The target is a DUF2188 domain-containing protein from Rhodococcus, or possibly one domain of it.

Target sequence: MANSAHVTYESFATTWKVTLNGNVTDRQNTKADAINVARRRLQAVGGGELVIHNKDGSISGKDTIAPGNDPSSIPG

Starting nanobody, numbered sequentially along the chain: QVQLQESGGGLVQPGGSLRLSCAASGFTVSNYAMGWFRQAPGKEREFVAASISILGVTNYADSVKGRFTISTDNAKNTVYLQMNSLNSGDTAVYYCAAIPIFDGPIRDSSSYKYWGQGTQVTVSS

In silico complex, binder last:
Amino acid sequence: MANSAHVTYESFATTWKVTLNGNVTDRQNTKADAINVARRRLQAVGGGELVIHNKDGSISGKDTIAPGNDPSSIPG
Amino acid sequence: QVQLQESGGGLVQPGGSLRLSCAASGFTVSNYAMGWFRQAPGKEREFVAASISILGVTNYADSVKGRFTISTDNAKNTVYLQMNSLNSGDTAVYYCAAIPIFDGPIRDSSSYKYWGQGTQVTVSS
Repeated sequence: MANSAHVTYESFATTWKVTLNGNVTDRQNTKADAINVARRRLQAVGGGELVIHNKDGSISGKDTIAPGNDPSSIPG
Repeated sequence: QVQLQESGGGLVQPGGSLRLSCAASGFTVSNYAMGWFRQAPGKEREFVAASISILGVTNYADSVKGRFTISTDNAKNTVYLQMNSLNSGDTAVYYCAAIPIFDGPIRDSSSYKYWGQGTQVTVSS
């Protein structure tokens, strides 16, 4: 079924959290880094929906992420 | 030390069902991406299904969606592929495979580090 990842702000910790299907996978110091990581996680698991939140919790955007490709061609 | 052993293949009539098992040792299946791939004679190995149970991830090839179900039994460290409504296009050797979570795309066979020896599924007309 379709995967869902969320990028949400944790005001207490001043960090951005990534969840995949409700499970925390990452935390990042900036919104941009959390979005990039969330995209990579979705690509790895066959794609899905990325839901991005504002600091106040409201949704700022949704992206459809396609499955990732050959990992041997990715540096590092 | 890592081993994957498939079982449950066999001969089945069209429309029939089979359940494949993949018993794992040397790692905990719930912490890995577990995949099923298949290869028919003269064809390339193709993705069938994959799961990451600790993250609630399941993913299916379009050709099997709605007919096949991947699941895990953590107590037995075993992954299953329930195959229903089988047709001749499902005839193949089925392989179980594993990769640590996020080490590569779960749909790509080139991502997977560990492979079983395969089990034959034959759907006779």

All structures and binding effects described here were computed, and none was measured.

## Candidate 1: position 57

For this binder, isoleucine in place of Val57 was predicted to hinder binding severely. In the starting design, which served as the first reference, this CDR2 valine rested against Val45 in the target's helix. With isoleucine, the complex could not be modelled reliably. Isoleucine is just one carbon larger, so the fit may have had no room to spare.

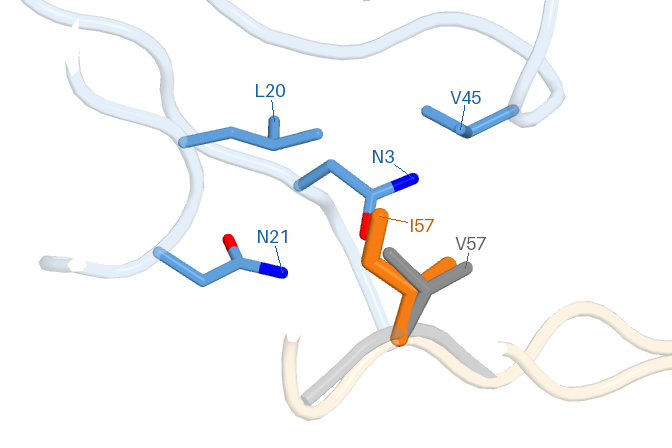
Isoleucine (orange) in place of Val57 (gray), laid onto the reference pose with the target's Asn3, Leu20, Asn21 and Val45 (blue). In every panel, a dashed line is a polar contact in that particular model; the description keeps to bonds found in a majority of the models.

## Candidate 2: position 55

Isoleucine in place of Leu55 weakened predicted binding to the target. The CDR2 leucine had lain against the target's Asn23 and made backbone hydrogen bonds to both Asn21 and Asn23. Isoleucine touched the target's Leu20 and Asn23 but made neither bond. It branches closer to the backbone than leucine does, which may have suited this loop less well.

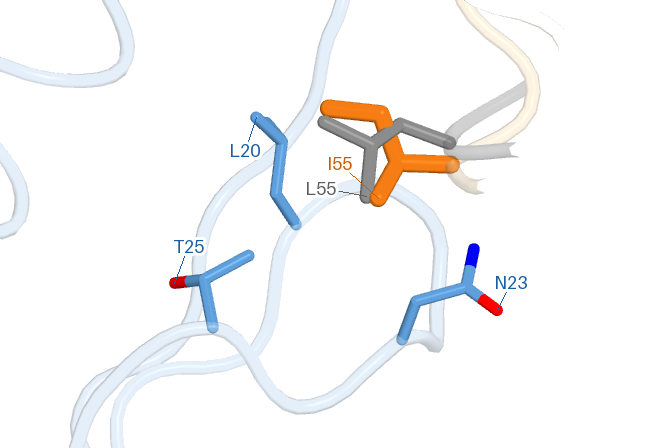
Isoleucine in place of Leu55, with the target's Leu20, Asn23 and Thr25.

## Candidate 3: position 58

Honestly, the mutant with isoleucine in place of Thr58 looked like an improvement in the predictions. The CDR2 threonine had only grazed the target's Met1, and isoleucine made no lasting contact at all. The binder's Leu55 even lost its backbone hydrogen bond to the target's Asn23, so the contacts did not explain the gain. This candidate became the reference, and Ile58 was carried forward.

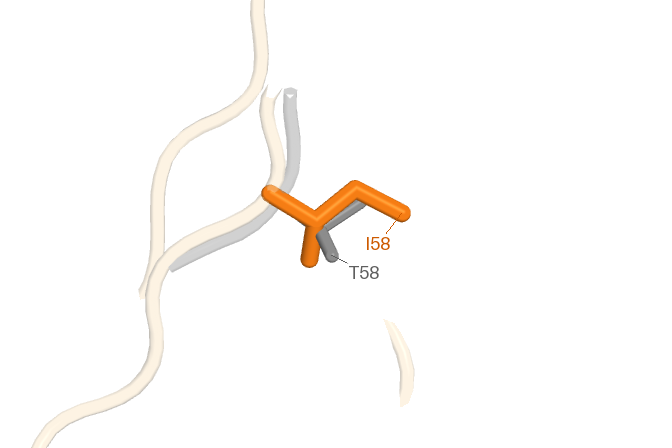
Isoleucine in place of Thr58, with the old binder laid onto the new pose.

## Candidate 4: position 102

With serine in place of Phe102, the binder's hold on the target was expected to loosen greatly. This CDR3 ring had spanned the target's Leu20 and Thr25 on the strand side and Arg41 and Val45 on the helix. The serine variant found no dependable pose, probably because a small polar side chain could not cover that largely nonpolar patch.

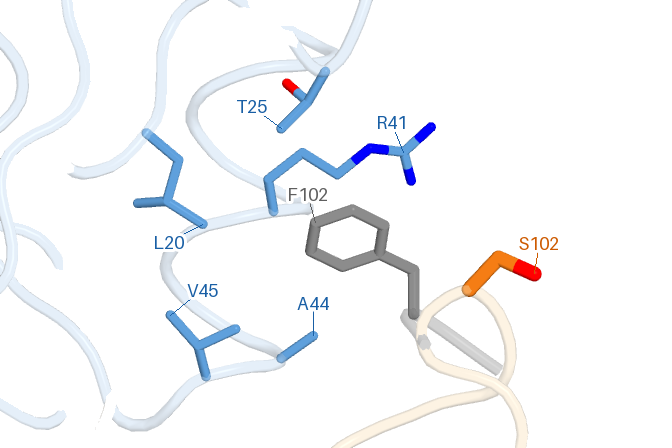
Serine in place of Phe102, laid onto the reference pose with the target's Leu20, Thr25, Arg41, Ala44 and Val45.

## Candidate 5: position 59

For this binder, aspartate in place of Asn59 was predicted to be very harmful to binding. The CDR2 asparagine had hydrogen-bonded to the backbone of the target's Val45, whereas aspartate merely brushed Val45 and Gly46. The two side chains are similar in shape, but only asparagine can normally donate a hydrogen bond, which is probably what that backbone required.

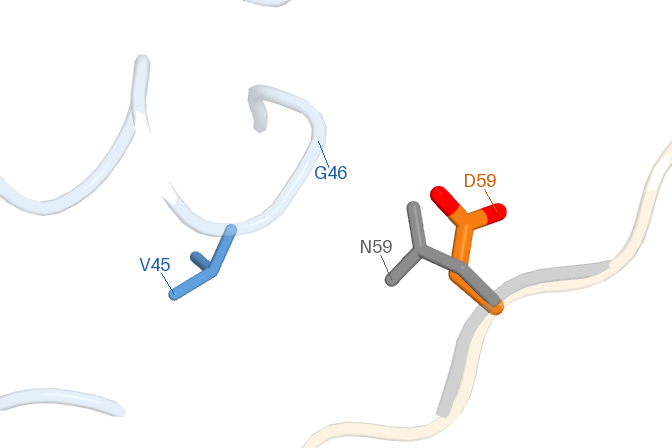
Aspartate in place of Asn59, with the old binder laid onto the new pose beside the target's Val45 and Gly46.

## Candidate 6: position 107

Glycine in place of Arg107 weakened modelled binding to the target. In the reference, this CDR3 arginine only skimmed the target's Gly46, and glycine kept no stable contact. So small a loss hardly explained the result, although arginine may also have helped to hold the loop in shape.

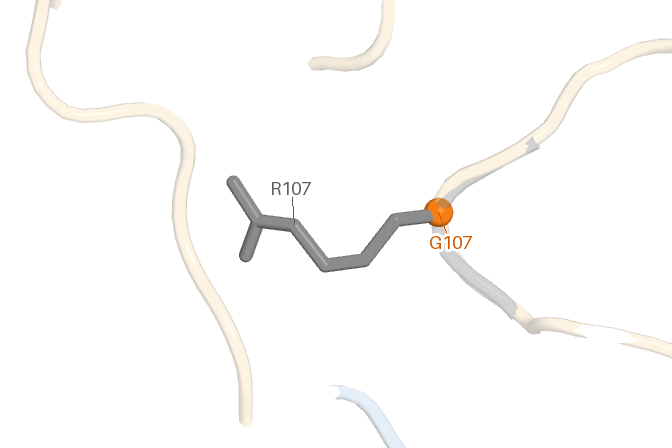
Glycine in place of Arg107, with the old binder laid onto the new pose.

## Candidate 7: position 105

The mutant with glutamate in place of Pro105 looked like a long step backward in the predictions. The CDR3 proline had lightly touched Gln43 and Ala44 on the target's helix, and after the swap no convincing complex emerged. A negative charge may have been unwelcome near the end of that helix and the target's acidic Asp70.

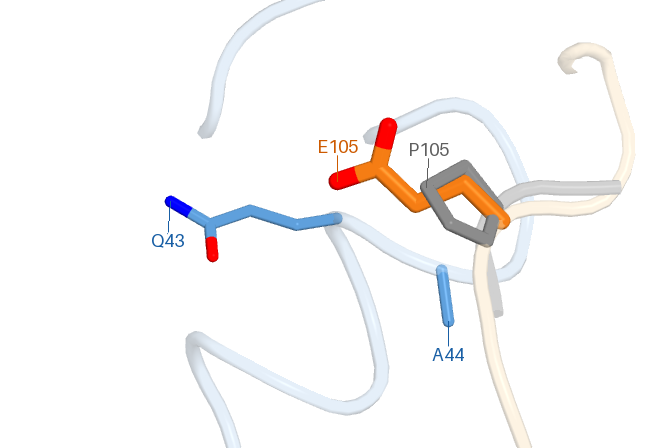
Glutamate in place of Pro105, laid onto the reference pose with the target's Gln43 and Ala44.

## Candidate 8: position 106

Provided glutamate was present in place of Ile106, the binder's predicted hold loosened sharply. This CDR3 isoleucine had shared a backbone-to-backbone hydrogen bond with the target's Ala44 while its side chain leaned on Val45. The variant could not be placed with confidence. Glutamate could in principle make the same backbone bond, so the likelier problem was a charge against the nonpolar valine.

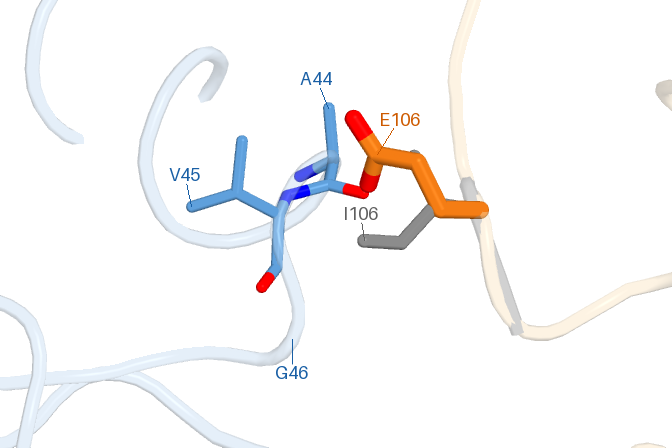
Glutamate in place of Ile106, laid onto the reference pose with the target's Ala44, Val45 and Gly46.

## Candidate 9: position 55

For this binder, which now carried Ile58, isoleucine in place of Leu55 was predicted to hinder binding heavily. Both side chains lay against the target's Asn23, and the backbone hydrogen bond to Asn21 survived, but the binder's pose shifted. Lost hydrogen bonds therefore could not account for this swap in both backgrounds. A preference for leucine's shape fitted the two results better.

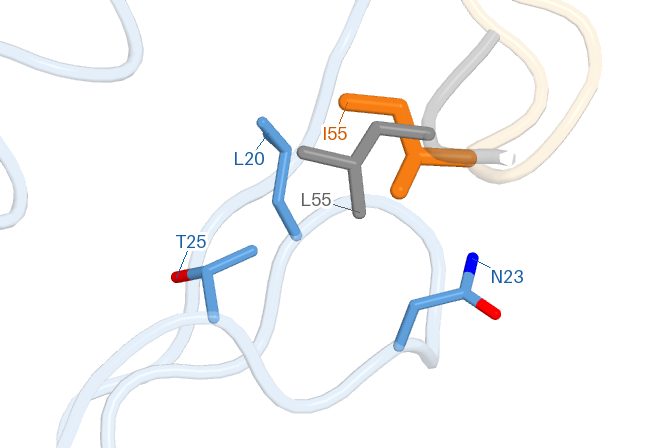
Isoleucine in place of Leu55 in the Ile58 background, with the target's Leu20, Asn23 and Thr25.

## Candidate 10: position 102

Tyrosine in place of Phe102 greatly weakened predicted binding to the target. Phenylalanine had nestled among the target's Leu20, Thr25, Arg41 and Val45, yet adding a single hydroxyl left no trustworthy pose. Taken with the serine result, this suggested a snug site that needed a large nonpolar group and could not accommodate a polar tip.

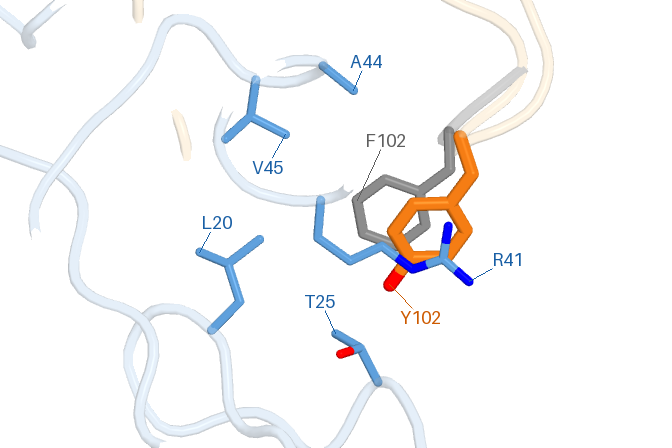
Tyrosine in place of Phe102, laid onto the reference pose with the target's Leu20, Thr25, Arg41, Ala44 and Val45.

## Candidate 11: position 52

Honestly, the mutant with alanine in place of Ile52 looked like a major setback when modelled. This CDR2 isoleucine had made only glancing contact with the target's Val45, but the alanine variant had no reliable pose. Its bulk may have mattered chiefly in supporting the binder's own loops.

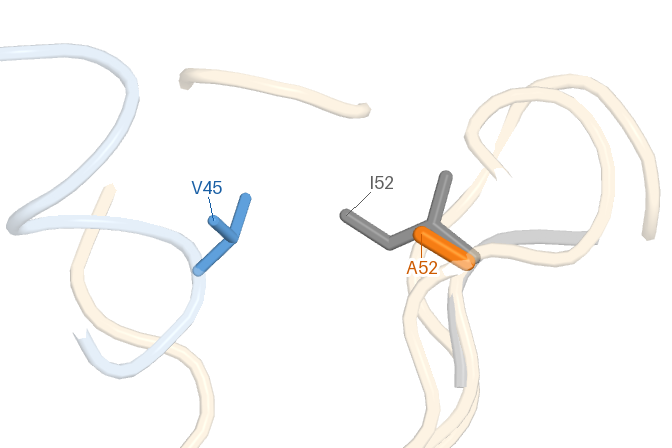
Alanine in place of Ile52, laid onto the reference pose with the target's Val45.

## Candidate 12: position 107

With leucine in place of Arg107, the binder's grip was expected to slacken badly. Arginine's faint contact with the target's Gly46 gave way to a complex that could not be modelled confidently. Since glycine had also fared worse, arginine's reach or charge may have mattered, though the contacts did not show how.

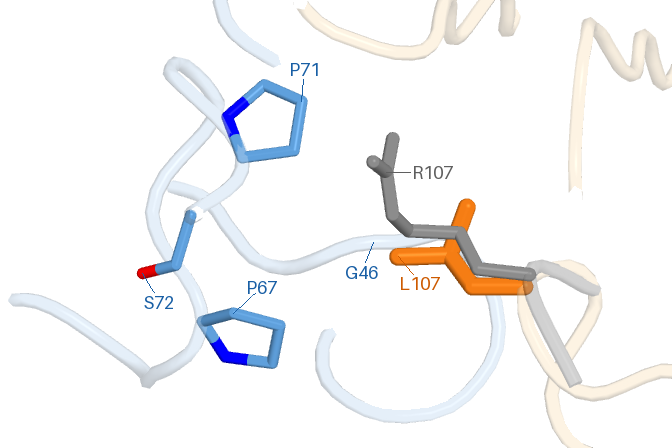
Leucine in place of Arg107, laid onto the reference pose with the target's Gly46, Pro67, Pro71 and Ser72.

## Candidate 13: position 52

For this binder, leucine in place of Ile52 was predicted to hinder binding. The light touch on the target's Val45 disappeared, and although the binder's Leu55 gained a contact with the target's Thr25, that did not compensate. Leucine matches isoleucine in size, so the position seemed sensitive to shape as well as bulk.

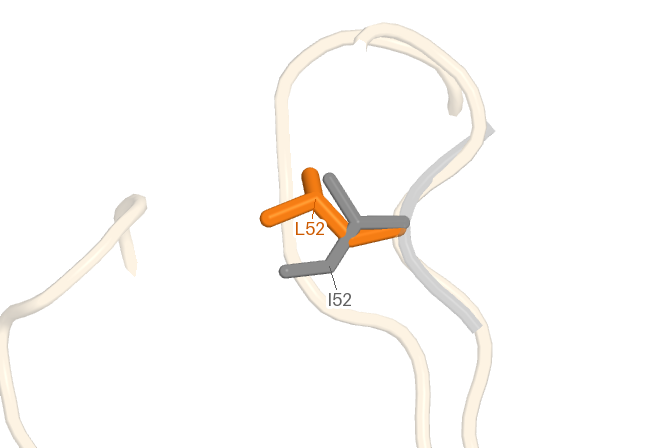
Leucine in place of Ile52, with the old binder laid onto the new pose.

## Candidate 14: position 104

Methionine in place of Gly104 weakened computed binding to the target by a wide margin. Either residue only brushed the target's Ala44, but with methionine the pose moved and the binder's Phe102 lost contact with the target's Val45. Glycine can adopt backbone angles that other residues resist, and CDR3 may have relied on this to seat its phenylalanine.

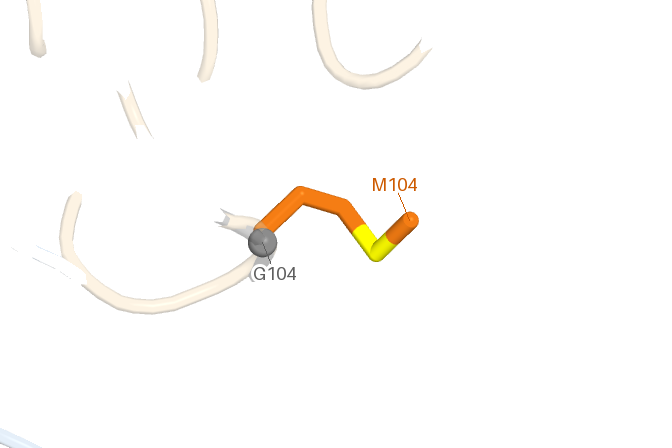
Methionine in place of Gly104.

## Candidate 15: position 52

The mutant with arginine in place of Ile52 looked like a large step backward in the predictions. Where isoleucine had grazed the target's Val45, arginine yielded no credible complex. Smaller, differently branched and charged replacements had now all lost ground, consistent with a closely fitted nonpolar space.

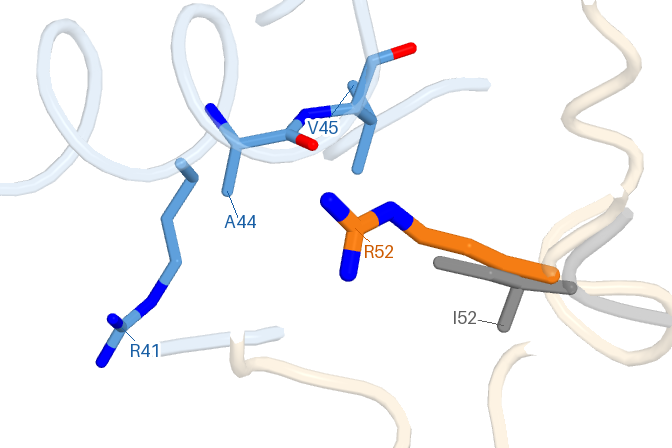
Arginine in place of Ile52, laid onto the reference pose with the target's Arg41, Ala44 and Val45.

## Candidate 16: position 105

Provided tyrosine was present in place of Pro105, the binder's hold on the target was expected to tighten. Proline had scarcely reached the target's Gln43 and Ala44. Tyrosine pressed against both and extended to Gly68, Asn69 and Asp70 in a target loop, while the binder's Arg107 settled onto the target's Gly46. The broad, uncharged ring apparently bridged helix and loop. This candidate, carrying Ile58 and Tyr105, became the reference.

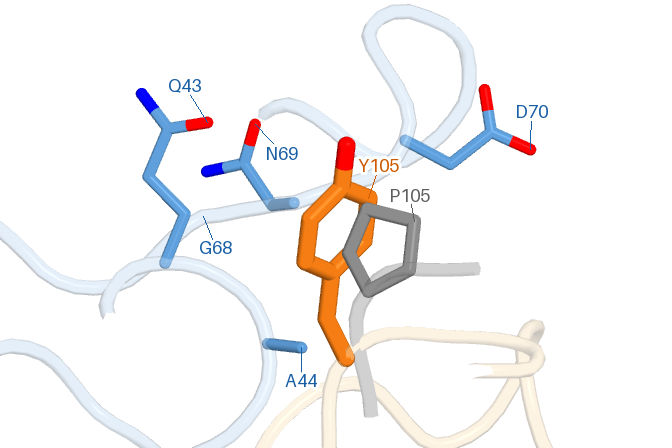
Tyrosine in place of Pro105, with the target's Gln43, Ala44, Gly68, Asn69 and Asp70.

## Candidate 17: position 110

For this binder, histidine in place of Ser110 was predicted to be roughly binding-neutral. The CDR3 serine had skimmed the target's Asp70 and Ser73, and histidine sat more firmly against Ser73. That contact, probably at the rim of the interface, brought no clear benefit, and the swap was not kept.

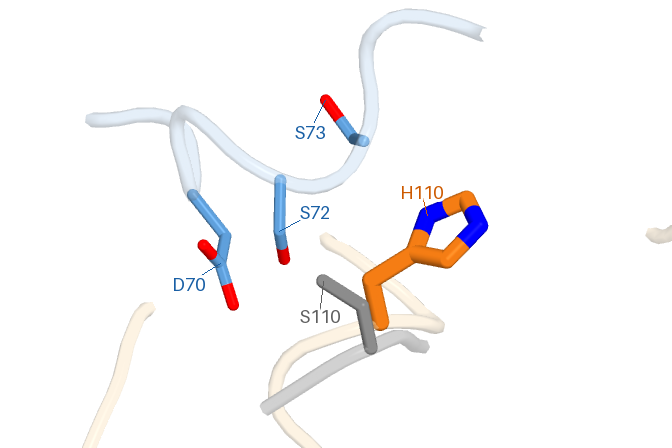
Histidine in place of Ser110, with the target's Asp70, Ser72 and Ser73.

## Candidate 18: position 105

Serine in place of Tyr105 weakened predicted binding to the target. Serine hydrogen-bonded to the backbone of the target's Gly68 but gave up tyrosine's packing across Gln43, Ala44 and the loop from Gly68 to Asp70. Broad coverage appeared to be worth more here than that bond.

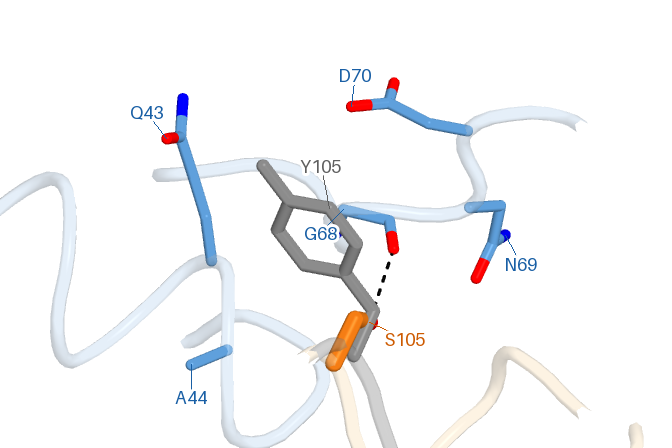
Serine in place of Tyr105, with the target's Gln43, Ala44, Gly68, Asn69 and Asp70.

## Candidate 19: position 109

Honestly, the mutant with proline in place of Ser109 looked like a wash in the predictions. Neither residue at this CDR3 position stayed in contact with the target. The binder's Asp108 came close to the target's like-charged Asp70, though without a clear penalty. The swap was not kept.

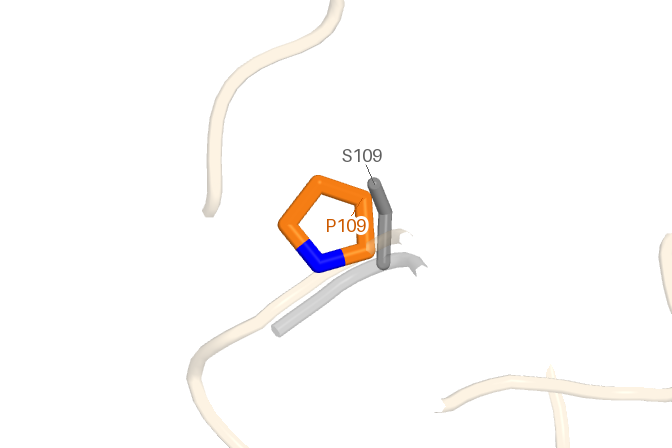
Proline in place of Ser109.

## The resulting design

The best design was candidate 16, with isoleucine in place of Thr58 and tyrosine in place of Pro105. It was predicted to bind far better than the starting nanobody, although its modelled interface was only moderately certain.

Final sequence: QVQLQESGGGLVQPGGSLRLSCAASGFTVSNYAMGWFRQAPGKEREFVAASISILGVINYADSVKGRFTISTDNAKNTVYLQMNSLNSGDTAVYYCAAIPIFDGYIRDSSSYKYWGQGTQVTVSS

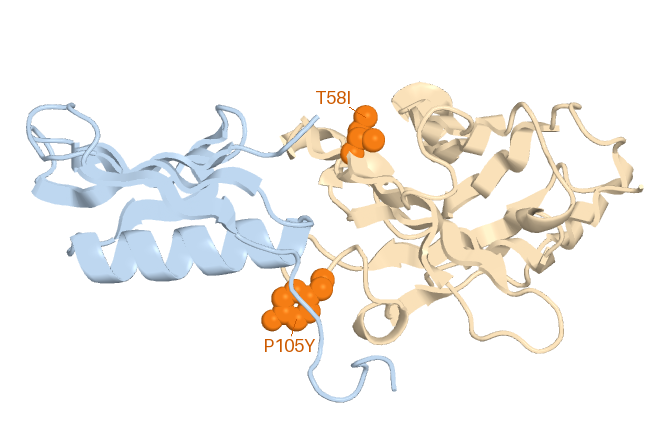
The final complex, with the target in pale blue, the binder in pale orange, and Ile58 and Tyr105 as orange spheres.

## What the predictions favored

The predictions favored a binder that surrounded the target's Val45 with the nonpolar Val57, Phe102 and Ile106 and offered its backbone a hydrogen bond from Asn59. They preferred leucine at binder position 55, beside the target's Asn23, and a broad aromatic ring at 105, linking the target's helix to its Gly68–Asp70 loop. In the final model, the backbones of the binder's Leu55 and Gly56 also bonded to the target's Asn21, and Asp108 bonded to the target's Asp70 backbone and Ser73.

Binder residues with little direct contact mattered too: the predictions favored isoleucine at 52 and 58, glycine at 104, and arginine at 107, which ended up against the target's Gly46 and Pro67. Positions 109 and 110 each tolerated the one swap tried. The changes to avoid, by these predictions, were negative charges at 59, 105 and 106, small side chains at 52 and 102, and even seemingly conservative swaps at 52, 55, 57 and 102.